Biochemist: The target is the molybdopterin synthase sulfur carrier subunit from Alphaproteobacteria: MKIFYFSWVREKVGISNEDFSLPQHVTNIEQLAKFLQSKGGGYSDAFADLSVIKAAVNREHVKLDCAISENDEVAFFPPVTGG

The starting nanobody, numbered sequentially along its chain, is: QVQLVETGGGLVQTGGSLRLSCKASGRSFLIVIMGWFRQAPGKERDFVAKIDWFDGTTTYADSVKGRFTISRDNASNMVYLLMNNLKPEDTAVYYCAAWVLDFDNPEYDGLKQYWGQGTQVTVSS

Predicted structure:
């Protein structure tokens, strides 16, 4: 699985993307976000409040209950404030 | 990279209507928000309307509420601005704007902002 991080999510995590081995018990975006949060450090800070996190799977914007699999591309990004 | 192309501008009488269109094209991007801004001669560029690409939530400047309607077609990457009951003070160059995720440049430090070239709207009295 490829995970991308954008904007302040990226700044807090400290990397723009990573290759990630999806644990068998992680089956949707919310579970993935909680798993990443449990890694500590910048991940804990970035994913502290999931209500301000948006996600995409395979370049489509999704809700947190969206199912994921090992071959998916996932992106995490904040709500846009606009210009 | 993303390109934004506006169409539908022109000359219209006070009380008239126009519909602006903007197409986003390119590759390896995901639109997060699209919107419209306008700039009258000698003035700063002002916010008009924006739409959240996922849930369709709209925001309008107070000066256009009830007269202008923003809408989107996700399948075609199009955003529209229906302008009703136009007034001379609506005369401006109207710019399409988009905030996107750029997957070709993952080291980019935020949402990439793109602007169209603008389309002139002139409302005669």
């Amino acid at each position: 699985m490829k995970i991308f991080y954008f904007s302040w999510v990226r700044e807090k995590v400290g990397i723009s993307n990573e290759d990630f081995s999806l644990p068998q018990h992680v089956t949707n975006i919310e579970q993935l976000a909680k798993f990443l949060q449990s890694k500590g450090g910048g991940y804990s800070d970035a994913f502290a409040d999931l209500s301000v996190i948006k996600a995409a799977v395979n370049r489509e914007h999704v809700k947190l209950d969206c199912a994921i699999s090992e071959n998916d591309e996932v992106a995490f990004f904040p709500p846009v404030t606009g210009g | 990279q993303v390109q934004l192309v506006e169409t539908g501008g022109g000359l219209v009488q006070t009380g008239g209507s126009l519909r602006l269109s903007c197409k986003a094209s390119g590759r390896s991007f995901l639109i997060v928000i699209m919107g419209w801004f306008r700039q009258a001669p000698g003035k700063e560029r002002d916010f008009v309307a924006k739409i959240d690409w996922f849930d369709g939530t709209t925001t309008y400047a107070d000066s256009v509420k009830g007269r202008f309607t923003i809408s989107r077609d996700n399948a075609s990457n199009m955003v529209y601005l229906l302008m009703n009951n136009l007034k001379p003070e609506d005369t401006a160059v109207y710019y399409c704007a988009a905030w996107v995720l750029d997957f070709d440049n993952p080291e980019y430090d935020g949402l990439k902002q793109y602007w169209g070239q603008g389309t002139q709207v002139t409302v005669s009295s």

Structural biologist: Every structure and binding change here is a computed prediction, not an observation.

Biochemist: How should a design with E107->D and K112->P, both in CDR3, rank against the starting nanobody?

Structural biologist: Above it in predicted binding, so it becomes the baseline. E107 makes a backbone hydrogen bond to target R10, whereas the shorter D107 bonds to target S16. Position 112 has no stable contact either way. The new bond may help, but the two swaps can't be separated.

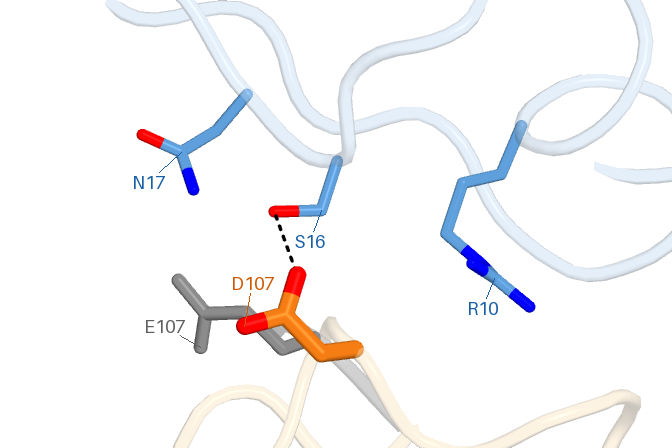
E107->D near target R10, S16 and N17, with the old side chain gray, the new one orange and target residues blue. Throughout, dashed lines are the polar contacts of just the one model drawn; the description keeps to bonds found in a majority of the models.

Biochemist: What's the likely effect of F54->Y in CDR2 with F103->Y in CDR3?

Structural biologist: A predicted gain, and both are kept. Y103 retains the phenylalanine's packing against target F4, F6, R59 and A75 and adds E73. A ring with a polar tip plausibly suits this greasy patch with charged edges. Y54 stays on target H61 but leaves V62 and K63. Either swap could be responsible.

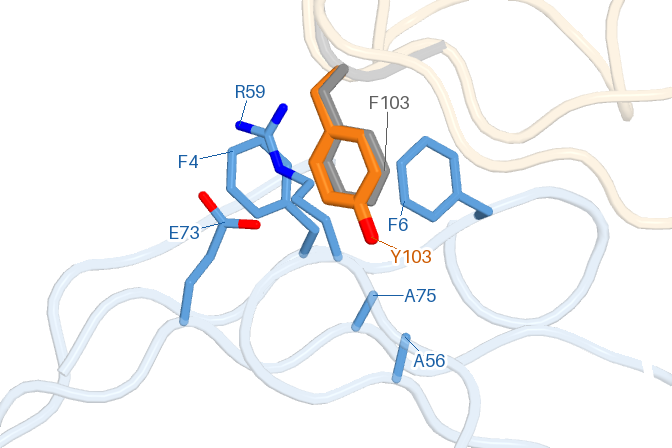
F103->Y among target F4, F6, A56, R59, E73 and A75.

Biochemist: Does S28->E in CDR1 with Y103->Q cost us anything?

Structural biologist: Yes, predicted binding falls sharply, and we keep the baseline. S28 only grazes target R59, while Y103 covers the patch around target F4 and F6. The variant can't be placed reliably, so I have no new contacts to compare. I suspect flexible, polar glutamine is a poor substitute for the ring.

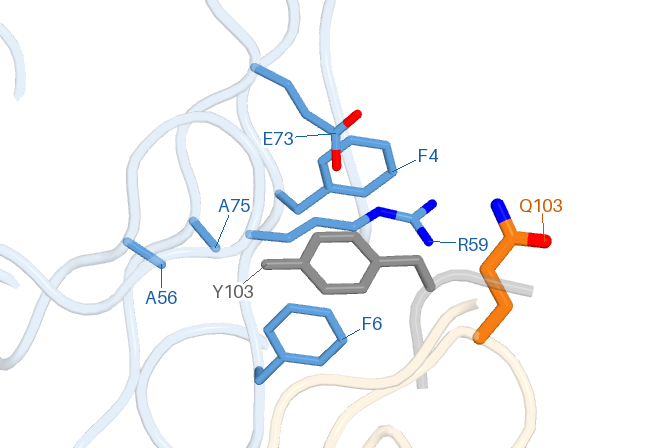
Y103->Q with target F4, F6, A56, R59, E73 and A75.

Biochemist: Say we put in S28->N and, in CDR3, L101->R. Gain, loss or no real change?

Structural biologist: A predicted loss, so neither stays. N28 hydrogen-bonds to target R59. R101 keeps leucine's contacts with target F6 and F77 and adds bonds to S7 and the P78 backbone. But binder V32 loses target F77, and binder I33 loses target V80. The new bonds may not repay that packing, or the cost of setting a charge against aromatic rings.

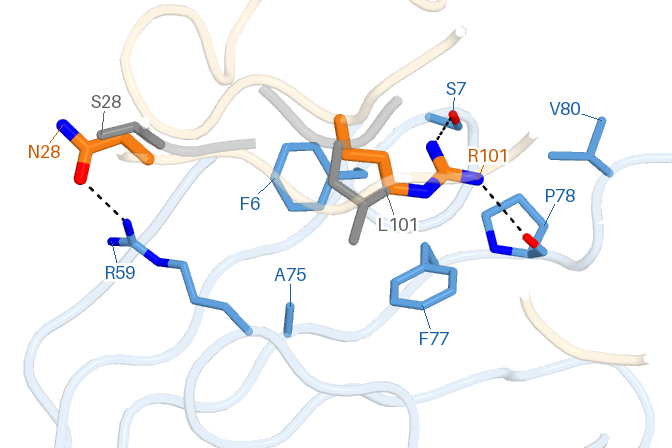
L101->R and S28->N with target F6, S7, R59, F77, P78 and V80.

Biochemist: With V32->L in CDR1 and Y108->T in CDR3, is binding tighter or looser than the baseline's?

Structural biologist: Tighter, as modelled, and this is the new baseline. V32 touches target F77 and V80, while L32 rests on F77 alone. Position 108 only brushes target R10 either way. Binder I33 now reaches target T81 and G82, and binder L30 meets target E60, so the longer leucine may seat CDR1 better, though its effect isn't isolated.

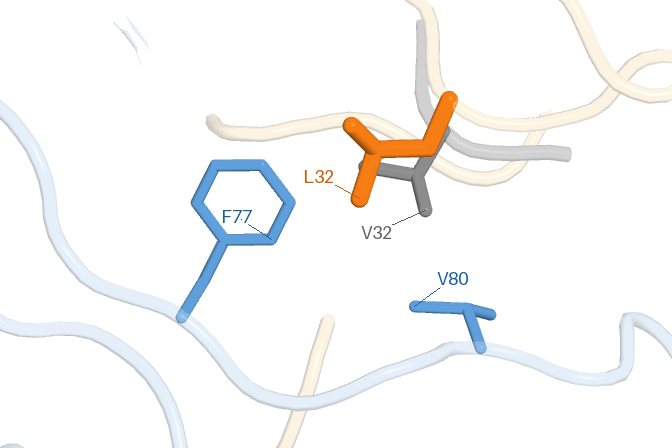
V32->L beside target F77 and V80.

Biochemist: Where does T57->S in CDR2, with P106->V and Q113->T in CDR3, rank?

Structural biologist: About level in predicted binding, so the baseline stands. P106 lies against target F4 and S16. V106 contacts F6 and S16 and makes a backbone hydrogen bond to R10; unlike proline, valine has an amide hydrogen to offer. Binder D109 loses a salt bridge with target R10, perhaps offsetting that. Positions 57 and 113 make no lasting contact.

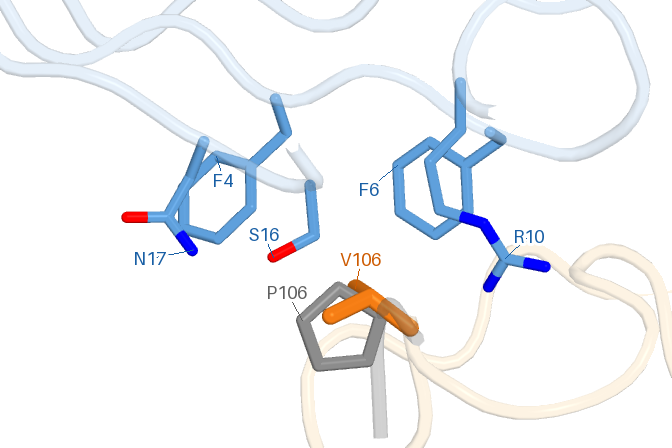
P106->V with target F4, F6, R10, S16 and N17.

Biochemist: What should we expect from T57->S and P106->V with P112->Y?

Structural biologist: A predicted loss, and none is kept. V106 again adds target F6 and the bond to R10, S57 stays clear, and Y112 just grazes target G83. Meanwhile binder I33 loses target T81 and G82, and binder K50 trades its bond to the T81 backbone for one to G82. A looser hold on the target's C-terminal tail may be the cost.

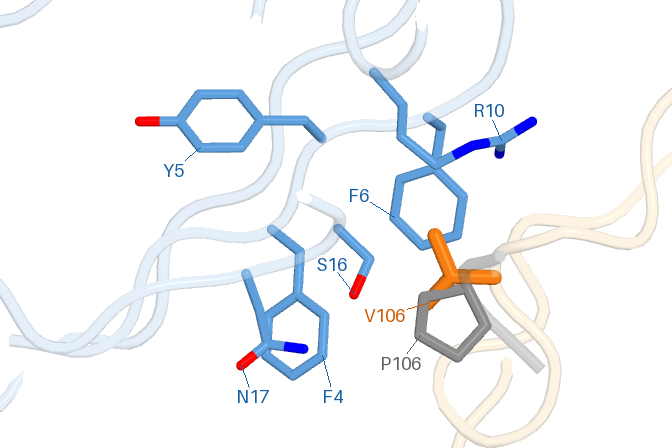
P106->V with target F4, Y5, F6, R10, S16 and N17.

Biochemist: Is there a cost to D52->R in CDR2 with P112->Y?

Structural biologist: Yes, binding is predicted to weaken, so we drop the pair. D52 has no stable contact, whereas the longer R52 reaches target V80. Y112 makes none. Binder D107 gains a salt bridge with target R10, but binder I33 again loses target T81 and G82, which may matter more.

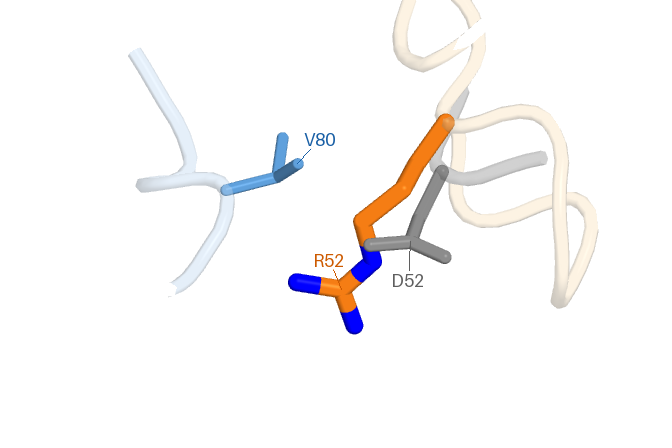
D52->R beside target V80.

Biochemist: Suppose we make Y54->F and D107->P. Which way does binding go?

Structural biologist: Far down, by prediction, and the baseline stays. F54 sits on target H61 just as tyrosine does. P107 gives up aspartate's hydrogen bond to target S16, and binder I33 and K50 both lose contacts with the target's tail. Proline restricts the backbone and could distort CDR3, making it my main suspect, though the swaps come together.

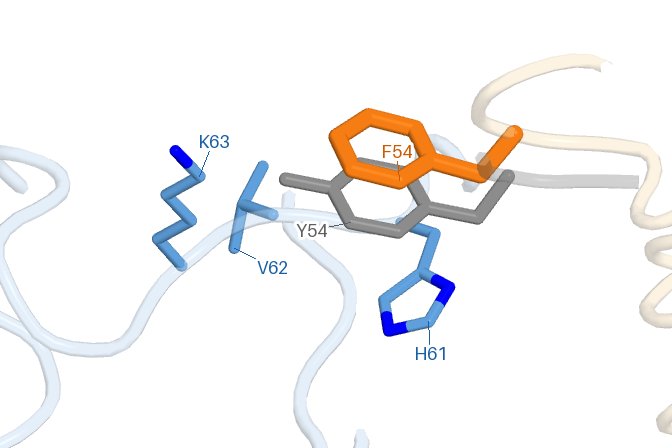
Y54->F with target H61, V62 and K63.

Biochemist: Is P106->V with G110->M, also in CDR3, tighter or looser?

Structural biologist: Looser in the prediction, so it isn't kept. V106 adds target F6 and the R10 bond, and binder residues 107 to 109 gain backbone bonds to target R10 or S7. But M110 loses glycine's light touch on target S7 and E11, and binder I33 slips off target T81 and G82. The loop may need glycine's compactness or flexibility here.

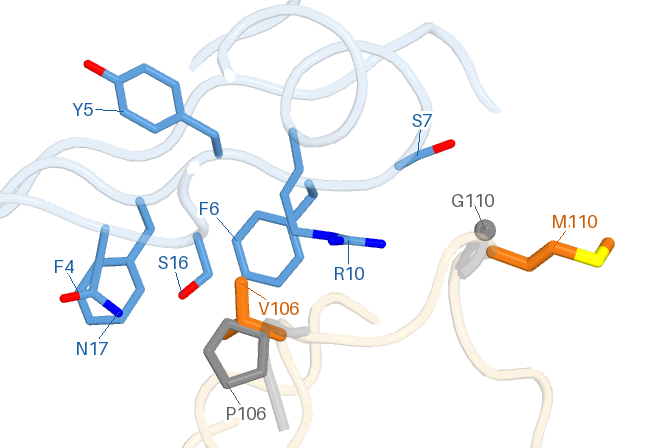
P106->V and G110->M with target F4, F6, S7, R10 and S16.

Biochemist: How does W99->Y with L101->F, both in CDR3, rank?

Structural biologist: Far below the baseline in predicted binding, so both go. W99 spans target V80 and G82, while the smaller Y99 keeps only G82. F101 holds target F6 and F77 and adds S7, which binder L111 loses. Less cover on the tail or crowding by the new ring could explain it.

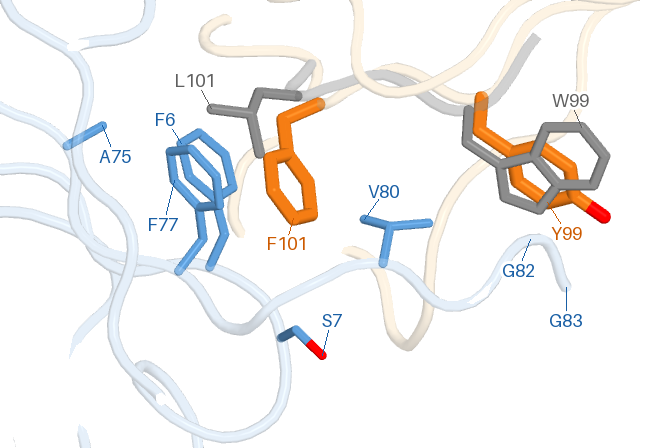
L101->F and W99->Y with target F6, S7, F77, V80, G82 and G83.

Biochemist: What's the likely result of Y54->L, Y103->D and, in CDR3, L111->W?

Structural biologist: A large predicted loss, leaving the baseline unchanged. No trustworthy pose emerges. The swaps replace the ring on target H61, the ring on target F4 and F6, and the leucine on target S7 and V80. Aspartate seems ill-suited to an aromatic patch beside target E73, but I can't apportion blame.

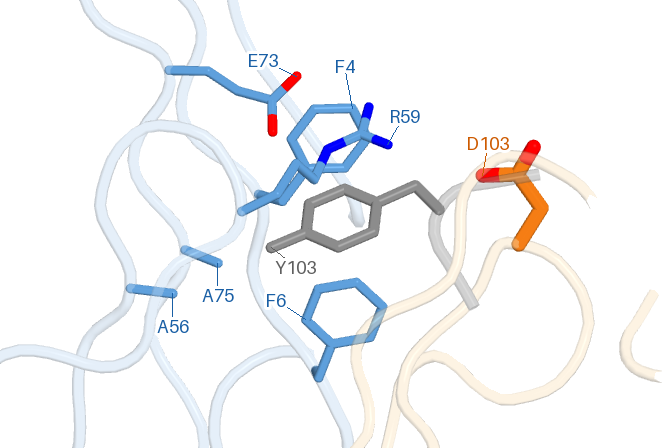
Y103->D, laid onto the earlier design's pose, with target F4, F6, A56, R59, E73 and A75.

Biochemist: Do we lose anything with W99->Y and its CDR3 neighbour D102->W?

Structural biologist: Yes, a great deal of predicted binding, so neither is kept. Y99 touches target V80 and G83 instead of V80 and G82, and binder I33 loses target T81 and G82. W102 only skims target F6, as aspartate does. Both designs with Y99 fare badly, suggesting tryptophan's broader ring matters, although each carries another swap.

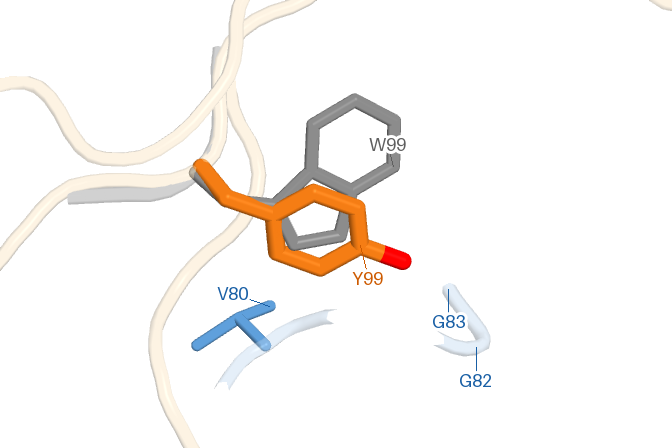
W99->Y with target V80, G82 and G83.

Biochemist: Say we combine Y103->L and L111->R. Gain, loss or neither?

Structural biologist: A steep predicted loss, with no dependable pose, and the baseline holds. Leucine is hydrophobic but may lack tyrosine's flat face and reach across target F4, F6 and R59. Arginine also brings a charge to where L111 meets target V80. Either could undo the fit.

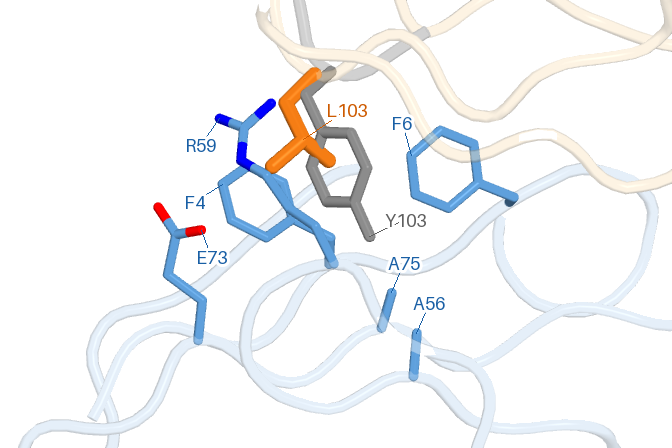
Y103->L with target F4, F6, A56, R59, E73 and A75.

Biochemist: Does L101->N with D102->L bind more tightly or more loosely?

Structural biologist: Much more loosely, as computed, so we discard it. L101 bridges target F6 and F77, but N101 keeps only F6. L102 still hardly meets target F6, so the hydrophobic contact isn't recovered next door. CDR1 shifts too, with binder I33 leaving target T81 and G82. A small polar amide probably suits those rings poorly.

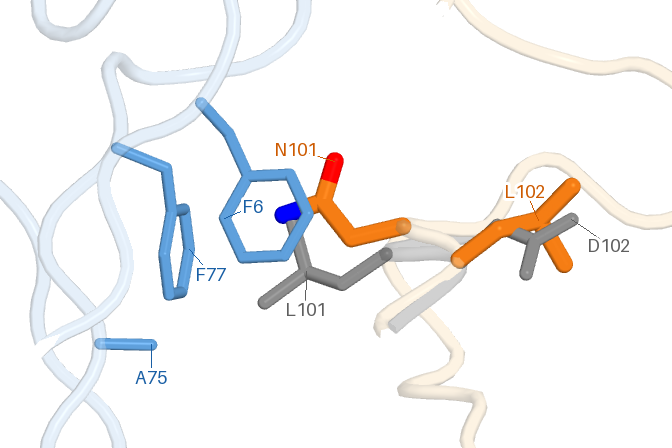
L101->N and D102->L with target F6, A75 and F77.

Biochemist: Where would you rank L101->P with Y103->L?

Structural biologist: Far below the baseline in predicted binding, and neither carries forward. The original side chains together cover target F4, F6 and F77, and the variant has no credible pose. Proline may also bend the loop. Every design without a ring at 103 has lost its pose, though always alongside other swaps.

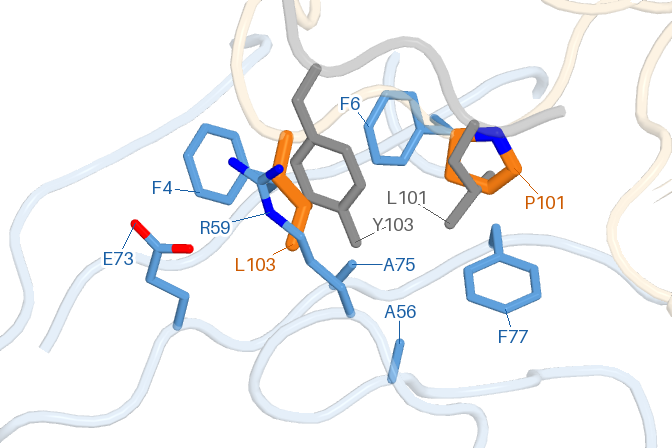
Y103->L and L101->P with target F4, F6, R59, E73, A75 and F77.

Biochemist: What's the likely effect of D52->R, P106->V and P112->Y together?

Structural biologist: A predicted gain, making this the baseline. Neither 52 nor 112 has a stable contact before or after. V106 keeps target F4 and S16 and adds the backbone bond to R10. Binder D107 and D109 gain backbone bonds to target R10 and S7 respectively, and binder S28 bonds to target R59, although binder W99 loses target V80.

The other two swaps lose without V106, so valine helps in this setting. It brings no gain with its earlier partners, and the contacts don't fully explain that dependence.

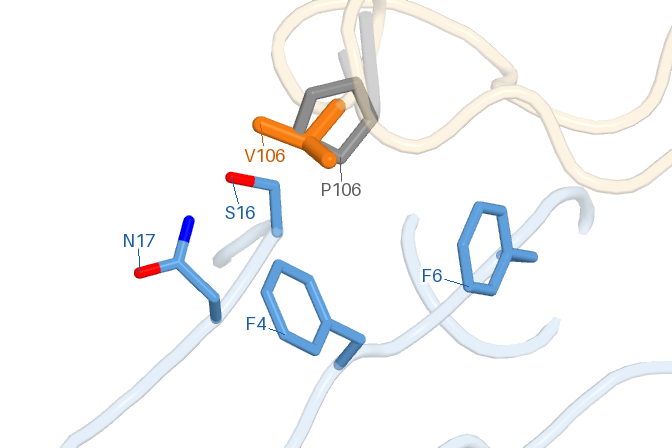
P106->V with target F4, F6, S16 and N17.

Biochemist: Do N105->Y, T108->E and Q113->T, all in CDR3, cost any binding?

Structural biologist: No, predicted binding improves, and all three stay. E108 makes the same backbone bond to target R10 as T108, and positions 105 and 113 have no persistent contact either way. Glutamate near arginine could be electrostatically favorable, but the contacts don't account for the gain.

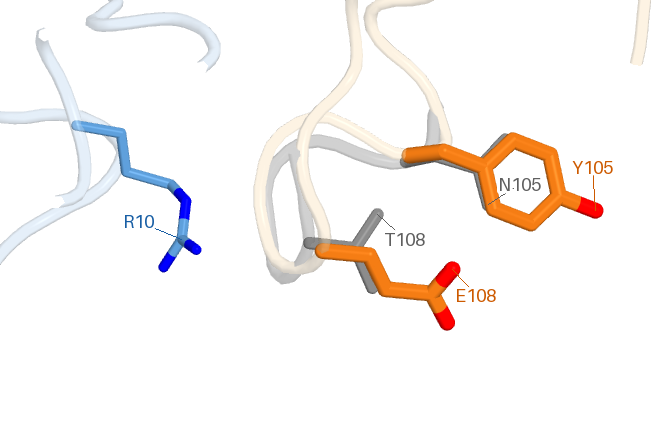
T108->E and N105->Y with target R10.

Biochemist: Which design is best overall?

Structural biologist: That last one, predicted to bind far better than the start, with a confidently modelled interface. It carries V32->L, D52->R, F54->Y, F103->Y, N105->Y, P106->V, E107->D, Y108->E, K112->Y and Q113->T.

Its sequence is: QVQLVETGGGLVQTGGSLRLSCKASGRSFLILIMGWFRQAPGKERDFVAKIRWYDGTTTYADSVKGRFTISRDNASNMVYLLMNNLKPEDTAVYYCAAWVLDYDYVDEDGLYTYWGQGTQVTVSS

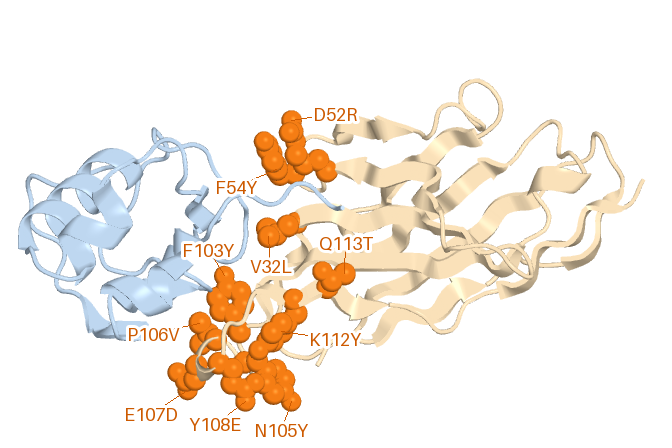
The final complex, with the target pale blue, the binder pale orange and side chains that differ from the start as orange spheres.

Biochemist: So what does this target want from a binder?

Structural biologist: The predictions favor hydrophobic cover for its F4, F6 and F77: an aromatic ring at binder 103, with leucines at 101 and 32. They favor holding the target's tail, V80 to G82, with binder I33, W99 and L111, plus a hydrogen bond from binder K50.

Around that core, binder S28 and L30 meet target R59, and a ring at binder 54 rests on target H61. Binder 106 to 109 suits a loop that hydrogen-bonds to target S7, R10 and S16, largely through its backbone, with aspartate at 107 and, given suitable partners, valine at 106.

The predictions argue against losing the ring at binder 103, shrinking W99, replacing L101 or L111, putting proline at 107 or adding bulk at 110. Those warnings all come from combined swaps, so each is an inference. Extra hydrogen bonds alone don't ensure better predicted binding, particularly when packing on the target's tail is lost.